The target is the bacterial transcriptional activator protein CopR: MLQPREFRLLEYLMRNAGQVVTRTMLLEKVWDYHFDPQTNVIDVHISRLRSKIDKGFERPLLHTIRGAGYMIRDGLR

The starting antibody Fv, numbered sequentially along each chain, is: VH: EVQLVESGGGLVQPGRSLRLSCTASGFTFSNHLMSWVRQAPGKGLEWVAEIQIKRRSYHTEYAESVKGRFTISRDDSKSIVYLQMNSLRTEDTALYYCTRDGNHYEGYEYKYDGGTDVWGKGTTVTVSS VL: DIQMTQSPSSVSASVGDRVTITCRASQSIYIDLNWYQQKPGKAPKLLIYAASFLESGVPSRFSGSGSGTDFTLTISSLQPEDFASYFCQQDHGYGTTFGGGTKVEME

Modelled complex:
Amino acid sequence: MLQPREFRLLEYLMRNAGQVVTRTMLLEKVWDYHFDPQTNVIDVHISRLRSKIDKGFERPLLHTIRGAGYMIRDGLR
Amino acid sequence: EVQLVESGGGLVQPGRSLRLSCTASGFTFSNHLMSWVRQAPGKGLEWVAEIQIKRRSYHTEYAESVKGRFTISRDDSKSIVYLQMNSLRTEDTALYYCTRDGNHYEGYEYKYDGGTDVWGKGTTVTVSS
Amino acid sequence: DIQMTQSPSSVSASVGDRVTITCRASQSIYIDLNWYQQKPGKAPKLLIYAASFLESGVPSRFSGSGSGTDFTLTISSLQPEDFASYFCQQDHGYGTTFGGGTKVEME
Repeated sequence: MLQPREFRLLEYLMRNAGQVVTRTMLLEKVWDYHFDPQTNVIDVHISRLRSKIDKGFERPLLHTIRGAGYMIRDGLR
Repeated sequence: EVQLVESGGGLVQPGRSLRLSCTASGFTFSNHLMSWVRQAPGKGLEWVAEIQIKRRSYHTEYAESVKGRFTISRDDSKSIVYLQMNSLRTEDTALYYCTRDGNHYEGYEYKYDGGTDVWGKGTTVTVSS
Repeated sequence: DIQMTQSPSSVSASVGDRVTITCRASQSIYIDLNWYQQKPGKAPKLLIYAASFLESGVPSRFSGSGSGTDFTLTISSLQPEDFASYFCQQDHGYGTTFGGGTKVEME
């Protein structure tokens, strides 16, 4: 079961499936932040979301692109 | 140092078999998809086969040109990838590279760290009468 | 099976030139496109992964762009060590496919 913020995070990532979503885009679109809060709020929510949608499945849905952001897509490979 | 070392190549007649081995070191072998890529003399690169990690049920895929004749396998305890090549044909003549996929798990996080980031030096297979 | 059409098959260029190589996929592969450099007698070397991300140690004169079906590798100012063959590779679904290659020659 997803918490409200986790659902908004998933919804935004799904709308942009197959594209890299930057941390700045997530702060602005999911948290409505227009500043860098200097916290790990995205990382915490990504970890929670990952545990609910990827953990226990063979294929990864949520991909981390180091230094850039995150992407949801089918993980056939 | 991350390293892949292939062995088992040689000269064989059409219709015969060979088994290639690839020994991996310097990384967590069990977390990476492994592949074989071949290159005929003076030609481009041709992917041959891949094998997934245990978490992905060791799923395998093959190029159409080798399906039914080649079998890829891995032994995670020894960090070895194998390619069993049966019913060899002259068009299988190539330098065979063992390769590592850069995408991998670190704990529960799937890292999208790039395609084929480690290549061995290759082992030569020559199929002729 | 996803086919990769790479062009041109060869290009003659001088040091300092801008060189552009393209790959087209037979279907959308999102950003799952990698670029490799291969010098004679050597194994290929990864340059760019995920269409546009430079592999560690690769000079910034190399850049990649594109998504979906059309992808481009650009060398902004060709150096002597860049005369080599270049290959694209899709790694989108099960299996992978290389483009036919582009030989960059001195002339």

All structures and effects described here come from comparing computed interfaces, and none is measured.

Round 1 applies heavy R56K + Y108L to the starting design, the initial template. Heavy R56 lies against target E58 and R59 and hydrogen-bonds to the backbone of E58, G75, L76 and R77, while heavy Y108 touches target K55. Should both substitutions be made, recognition of CopR is predicted to deteriorate sharply. No reliable binding pose emerges. Lysine probably cannot reproduce arginine's spread of hydrogen bonds, although either substitution could be responsible.

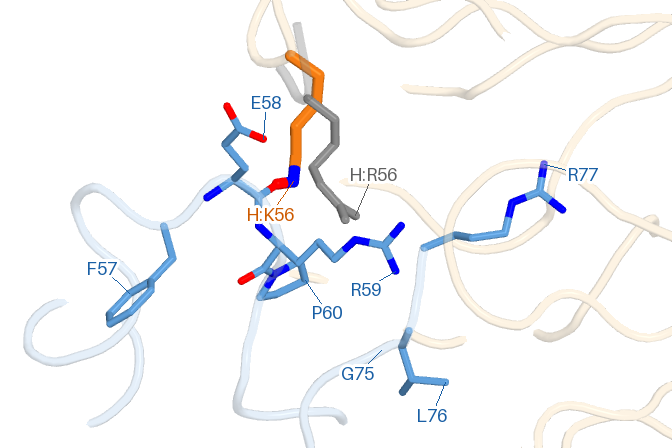
Heavy R56K is shown with the old side chain in gray, the new one in orange and target residues, including E58, R59 and G75 to R77, in blue. Only one of the repeated predictions is pictured each time, with dashes for its possible hydrogen bonds; the text follows the consensus of the predictions, so the two can differ.

Round 2 tests heavy E109Q + light H92S. Heavy E109 rests on target R50 and T64 and hydrogen-bonds to T64, and light H92 hydrogen-bonds to target R73. This variant's binding is computed to be much weaker than the template's. The antibody cannot be placed with confidence, so disruption of either polar contact is only a possible cause.

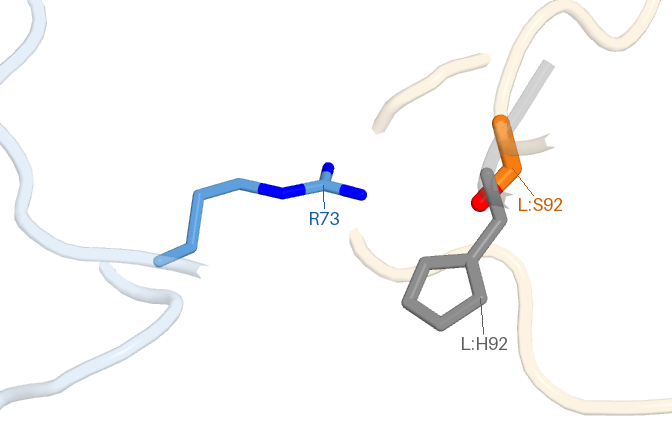
Light H92S is shown beside target R73.

Round 3 makes heavy L33Q, replacing a CDR-H1 leucine that lies against target R77. For this variant, predicted affinity declines steeply. The modelled complex is too uncertain to show why, but a polar amide may be a poorer packing surface here than leucine.

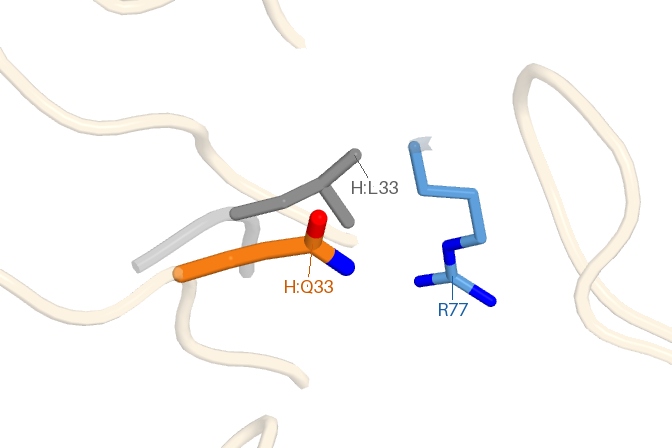
Heavy L33Q is shown beside target R77.

Round 4 introduces heavy K111M in CDR-H3, where the lysine only grazes target T64. Against the template, the predicted binding advantage goes to the variant by a wide margin, and it becomes the new template. The methionine packs against target T64 and R66. Heavy E106 gains a salt bridge to R66 and heavy Y110 a hydrogen bond to the target R77 backbone, while light Y30 leaves target R73. Removing a positive charge probably lets the loop settle beside R66, with methionine supplying a flexible nonpolar surface.

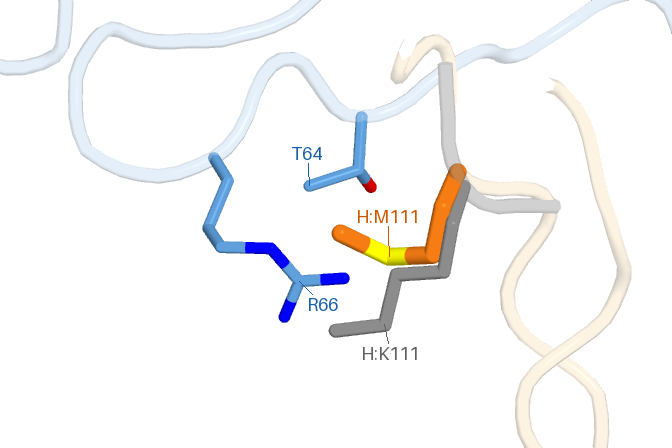
Heavy K111M is shown with target T64 and R66.

Round 5 tests heavy Y105V + E109R. In the template, the tyrosine rests on target P60, and the glutamate contacts target R50 and T64. Should this pair be introduced, recognition is expected to deteriorate. The valine makes no lasting contact, and heavy Y112 loses its packing on target H63. The new arginine still touches R50 but gives up T64 and sits near target R66. Lost packing and charge repulsion may both contribute.

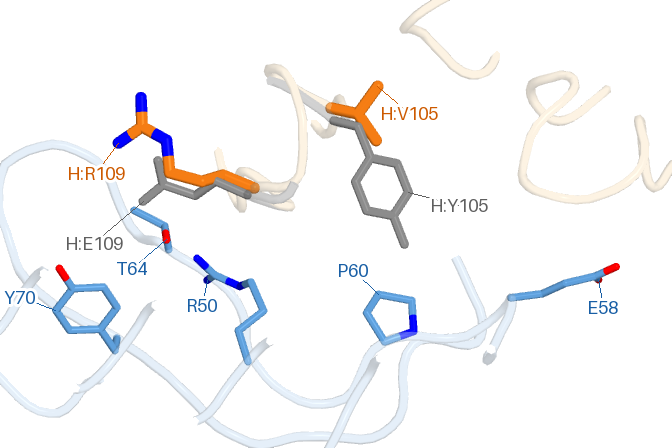
Heavy Y105V + E109R is shown with target R50, E58, P60, T64 and Y70.

Round 6 replaces the same tyrosine over target P60 with the single substitution heavy Y105M. The modelled binding of this variant is far weaker than that of the template. Methionine finds no stable contact, and heavy Y110 loses its bond to the target R77 backbone, although heavy Y112 gains one to target R73. An aromatic ring seems to suit the proline better than either aliphatic replacement. The contacts do not explain why the loss exceeds that of round 5.

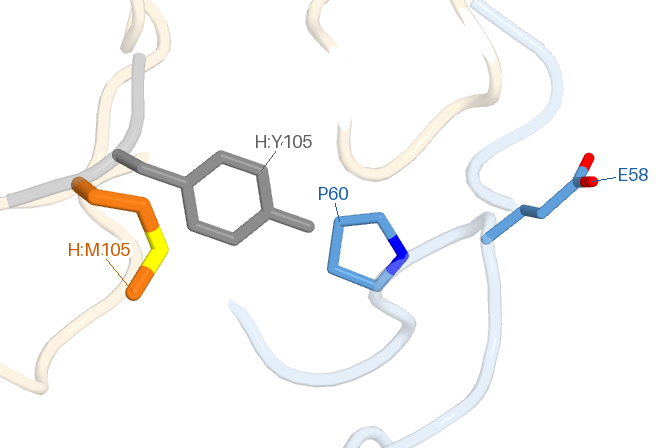
Heavy Y105M is shown with target E58 and P60.

Round 7 makes heavy E109G, removing the side chain that lies on target R50 and hydrogen-bonds to T64. For this variant, computed affinity declines. Glycine scarcely reaches R50, and heavy Y110 trades its bond to target R77 for a backbone hydrogen bond to R50. Heavy D113 now touches target R66, which apparently does not replace the glutamate's packing and hydrogen bond.

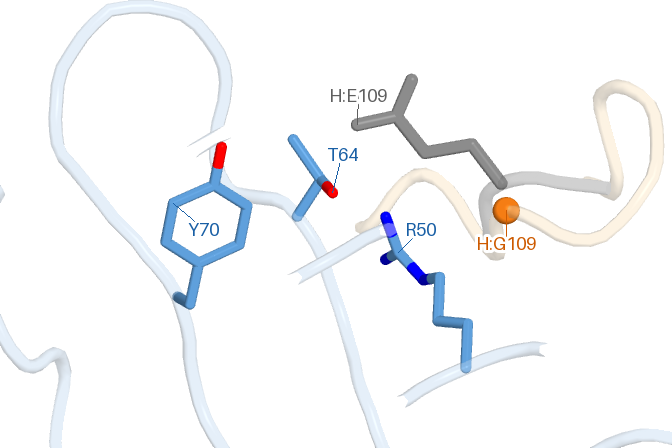
Heavy E109G is shown with target R50, T64 and Y70.

Round 8 combines heavy Q52E + heavy Y108W + light D91E. The glutamine brushes target L76 and R77, the tyrosine brushes target R50, and the aspartate packs against R77. Between variant and template, predicted binding favors the template. Heavy W108 packs on R50 and light E91 forms a salt bridge and a backbone hydrogen bond with R77, but heavy E52 holds no contact. Heavy L33 also leaves R77, and heavy R56 loses its bonds to the target G75 and L76 backbone. These losses may outweigh the new contacts.

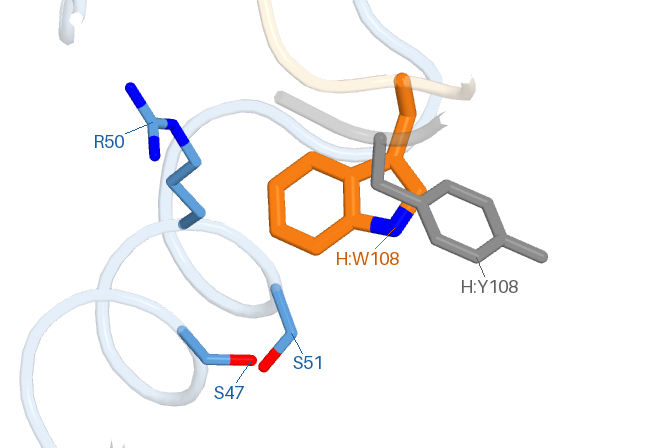
Heavy Y108W is shown with target S47, R50 and S51.

Round 9 tests heavy R56I + Y110N. The arginine lies on target E58 and R59 and bonds to the G75 and L76 backbone. The tyrosine covers target P60 and H63, bonds to the R77 backbone and pairs its main chain with that of T64. Should both be replaced, predicted recognition deteriorates greatly. Isoleucine retains only the R59 contact, and heavy Y112 leaves H63. Asparagine keeps P60 and T64 and adds hydrogen bonds to target R50, H63 and the L62 backbone. These probably cannot compensate for losing the arginine's bonds, the aromatic ring or both.

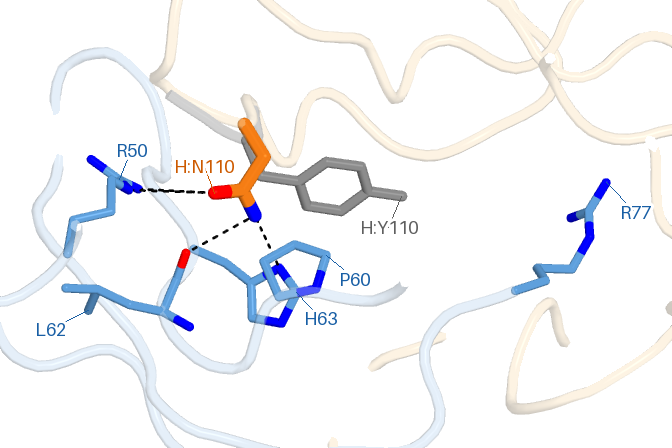
Heavy Y110N is shown with target R50, P60, L62, H63 and R77.

Round 10 makes light F53L in CDR-L2, where the phenylalanine touches target V20, I65 and A68. This variant's binding is predicted to be on par with that of the template, which is retained. Leucine only skims I65, suggesting that this hydrophobic contact contributes little.

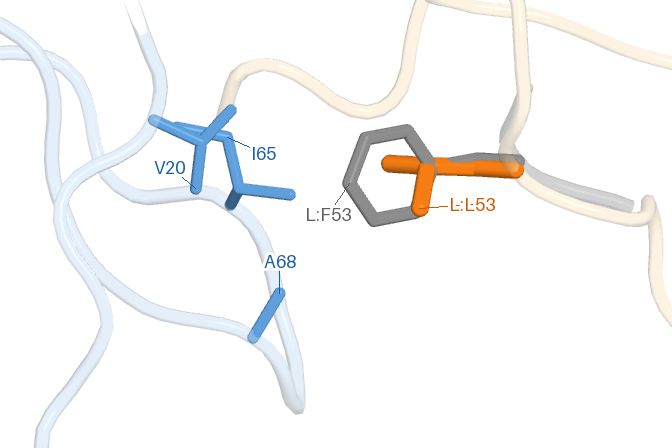
Light F53L is shown with target V20, I65 and A68.

Round 11 applies heavy M111S to the methionine lying against target T64 and R66. For this variant, expected affinity falls sharply, and no dependable pose is found. Since serine is also uncharged, the benefit of methionine likely depends on its length and nonpolar surface as well as on removal of the lysine's charge.

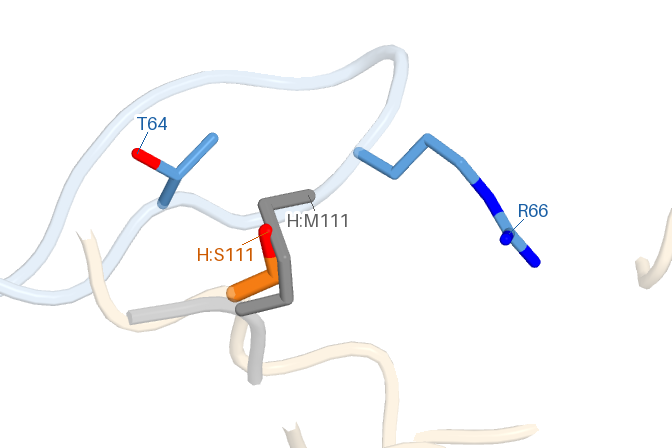
Heavy M111S is shown with target T64 and R66.

Round 12 combines heavy R55F + R56L + Y110Q. Heavy R55 lightly touches target D54, F57 and E58, while the other two residues hold the contacts described in round 9. Against the template, the variant is at a large predicted disadvantage in binding. Its placement is uncertain and no substitution is isolated, but the result agrees with a preference for arginine at heavy 56, tyrosine at heavy 110 or both.

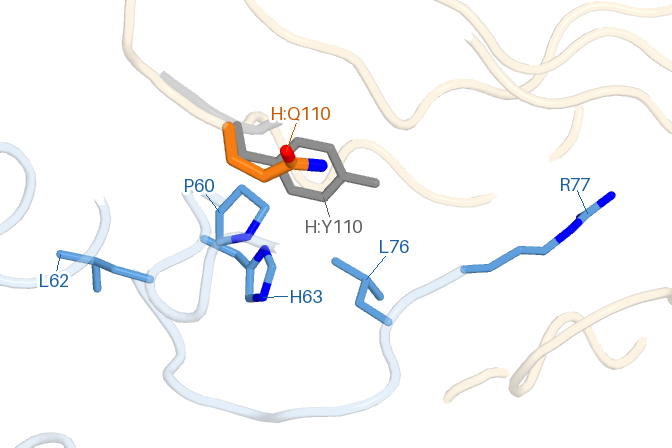
Heavy Y110Q is shown with target P60, L62, H63, L76 and R77.

Round 13 tests light Y30R + T96V. The CDR-L1 tyrosine rests on target G18, and the CDR-L3 threonine grazes target R77. Should these substitutions be made, recognition is predicted to improve, and both enter the template. The arginine packs on target A17 and G18 and hydrogen-bonds to the A17 backbone, while the valine remains marginal. Heavy Y112 gains packing on target R73, although heavy Y110 and light G95 lose hydrogen bonds to R77. The arginine's reach to the target backbone is a plausible cause, but a contribution from valine cannot be excluded.

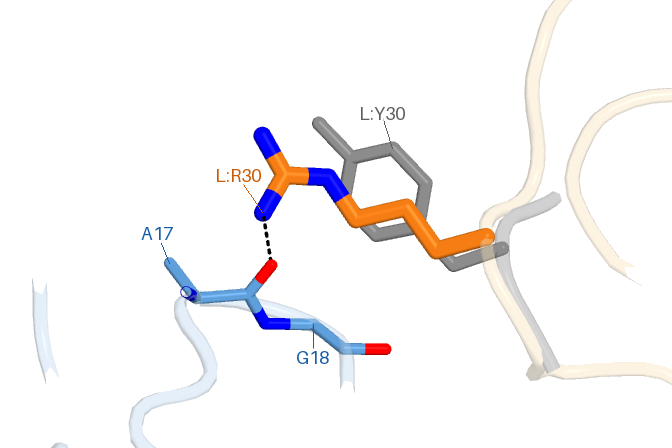
Light Y30R is shown with target A17 and G18.

Round 14 makes heavy S35W + E109Y. The serine scarcely contacts target R77, and the glutamate still engages target R50 and T64. This variant's computed binding is much weaker than the template's. Tryptophan adds no real contact, tyrosine keeps R50 but loses T64, and light R30 slips off target G18. New hydrogen bonds to target R73 and R77 form elsewhere. Loss of the T64 bond, crowding by tryptophan or both may explain the drop.

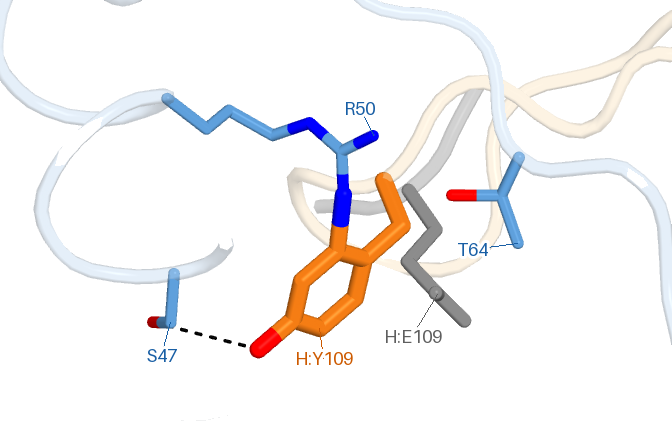
Heavy E109Y is shown with target S47, R50 and T64.

Round 15 combines heavy H32Y + light F53L + light D91W. The histidine has no persistent target contact, the phenylalanine covers target V20, I65 and A68, and the aspartate now makes a backbone hydrogen bond to target R73. For this variant, predicted affinity improves, and all three substitutions are carried forward. Light W91 packs against target R77, which gains backbone hydrogen bonds from light G93 and Y94 but loses heavy L33 and its salt bridge to heavy D101. Heavy Y32 makes no steady contact, and light L53, neutral when tested alone, only skims I65. The broad tryptophan ring against arginine is therefore the likeliest contributor, though it is not tested separately.

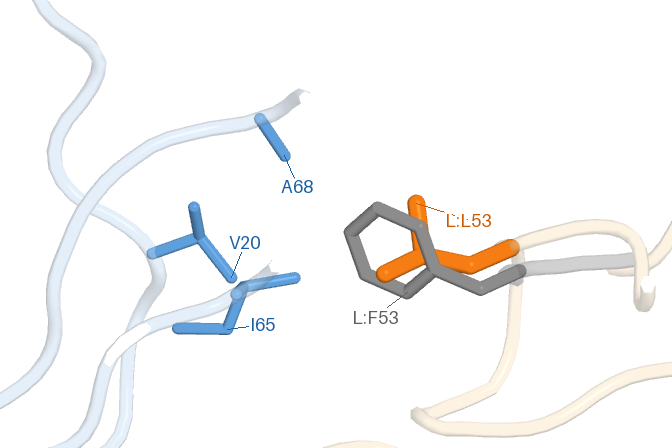
Light F53L is shown with target V20, I65 and A68.

Round 16 tests heavy E106T + Y112R. The glutamate forms a salt bridge with target R66, and the tyrosine lies across target H63, I65, M71 and R73 while pairing its backbone with T64. Between the two designs, modelled binding strongly favors the template. Threonine loses the salt bridge. Arginine keeps H63, I65 and the backbone pairing and reaches target R77, but it leaves M71 and brings positive charge close to R73. Heavy Q52 and N103 also lose bonds to the target backbone. Repulsion and lost contacts probably outweigh the salt bridges gained by heavy D101 and E109.

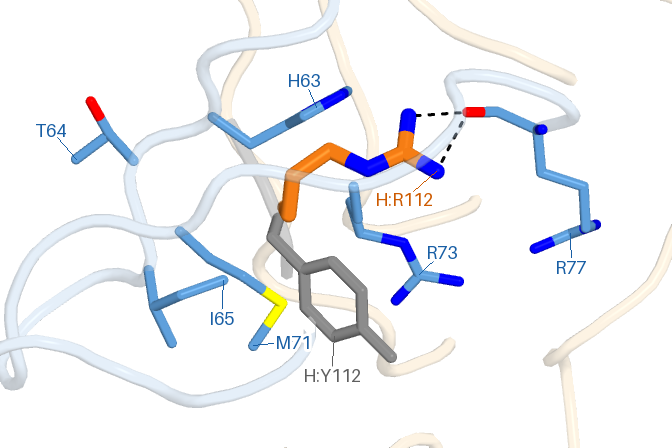
Heavy Y112R is shown with target H63, T64, I65, M71, R73 and R77.

The best design carries heavy H32Y + K111M and light Y30R + F53L + D91W + T96V, and is predicted to bind far better than the starting design: VH: EVQLVESGGGLVQPGRSLRLSCTASGFTFSNYLMSWVRQAPGKGLEWVAEIQIKRRSYHTEYAESVKGRFTISRDDSKSIVYLQMNSLRTEDTALYYCTRDGNHYEGYEYMYDGGTDVWGKGTTVTVSS VL: DIQMTQSPSSVSASVGDRVTITCRASQSIRIDLNWYQQKPGKAPKLLIYAASLLESGVPSRFSGSGSGTDFTLTISSLQPEDFASYFCQQWHGYGVTFGGGTKVEME

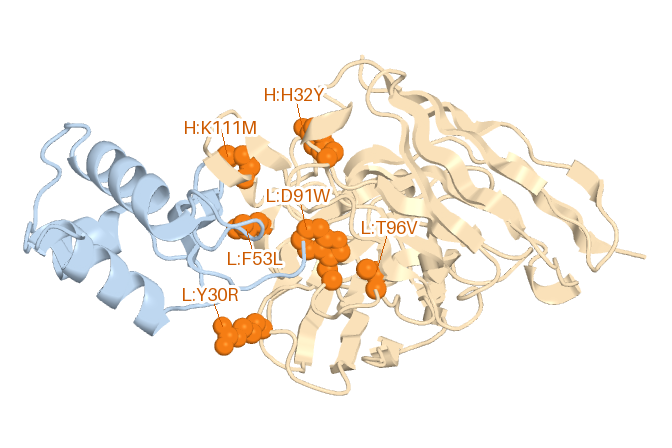
The whole final complex is shown with the target in pale blue, the binder in pale orange and the side chains that differ from the start as orange spheres.

The predictions favor a binder whose heavy CDR-H3 runs along the CopR strand from H63 to I65, with heavy Y110 and Y112 pairing their backbones with target T64 and laying their rings on the neighboring side chains. Single substitutions give the firmest preferences: a long nonpolar methionine at heavy 111 against target T64 and R66, an aromatic ring at heavy 105 over target P60, and glutamate at heavy 109 beside target R50 and T64. Leucine at heavy 33 is also preferred to glutamine, at least in the starting design.

Around this core, the modelled interface meets target arginines with acidic residues: heavy E106 and D113 with R66, light D32 with R73, and heavy E50 with R77. Combined substitutions suggest arginine where target backbone is accessible, at heavy 56 and light 30, and tryptophan at light 91 against target R77. Light 53 accepts either phenylalanine or leucine. The predictions disfavor positive charge near target R66 or R73, shortening the CDR-H3 side chains that pack on the target, and adding polar contacts at the expense of existing packing and backbone hydrogen bonds.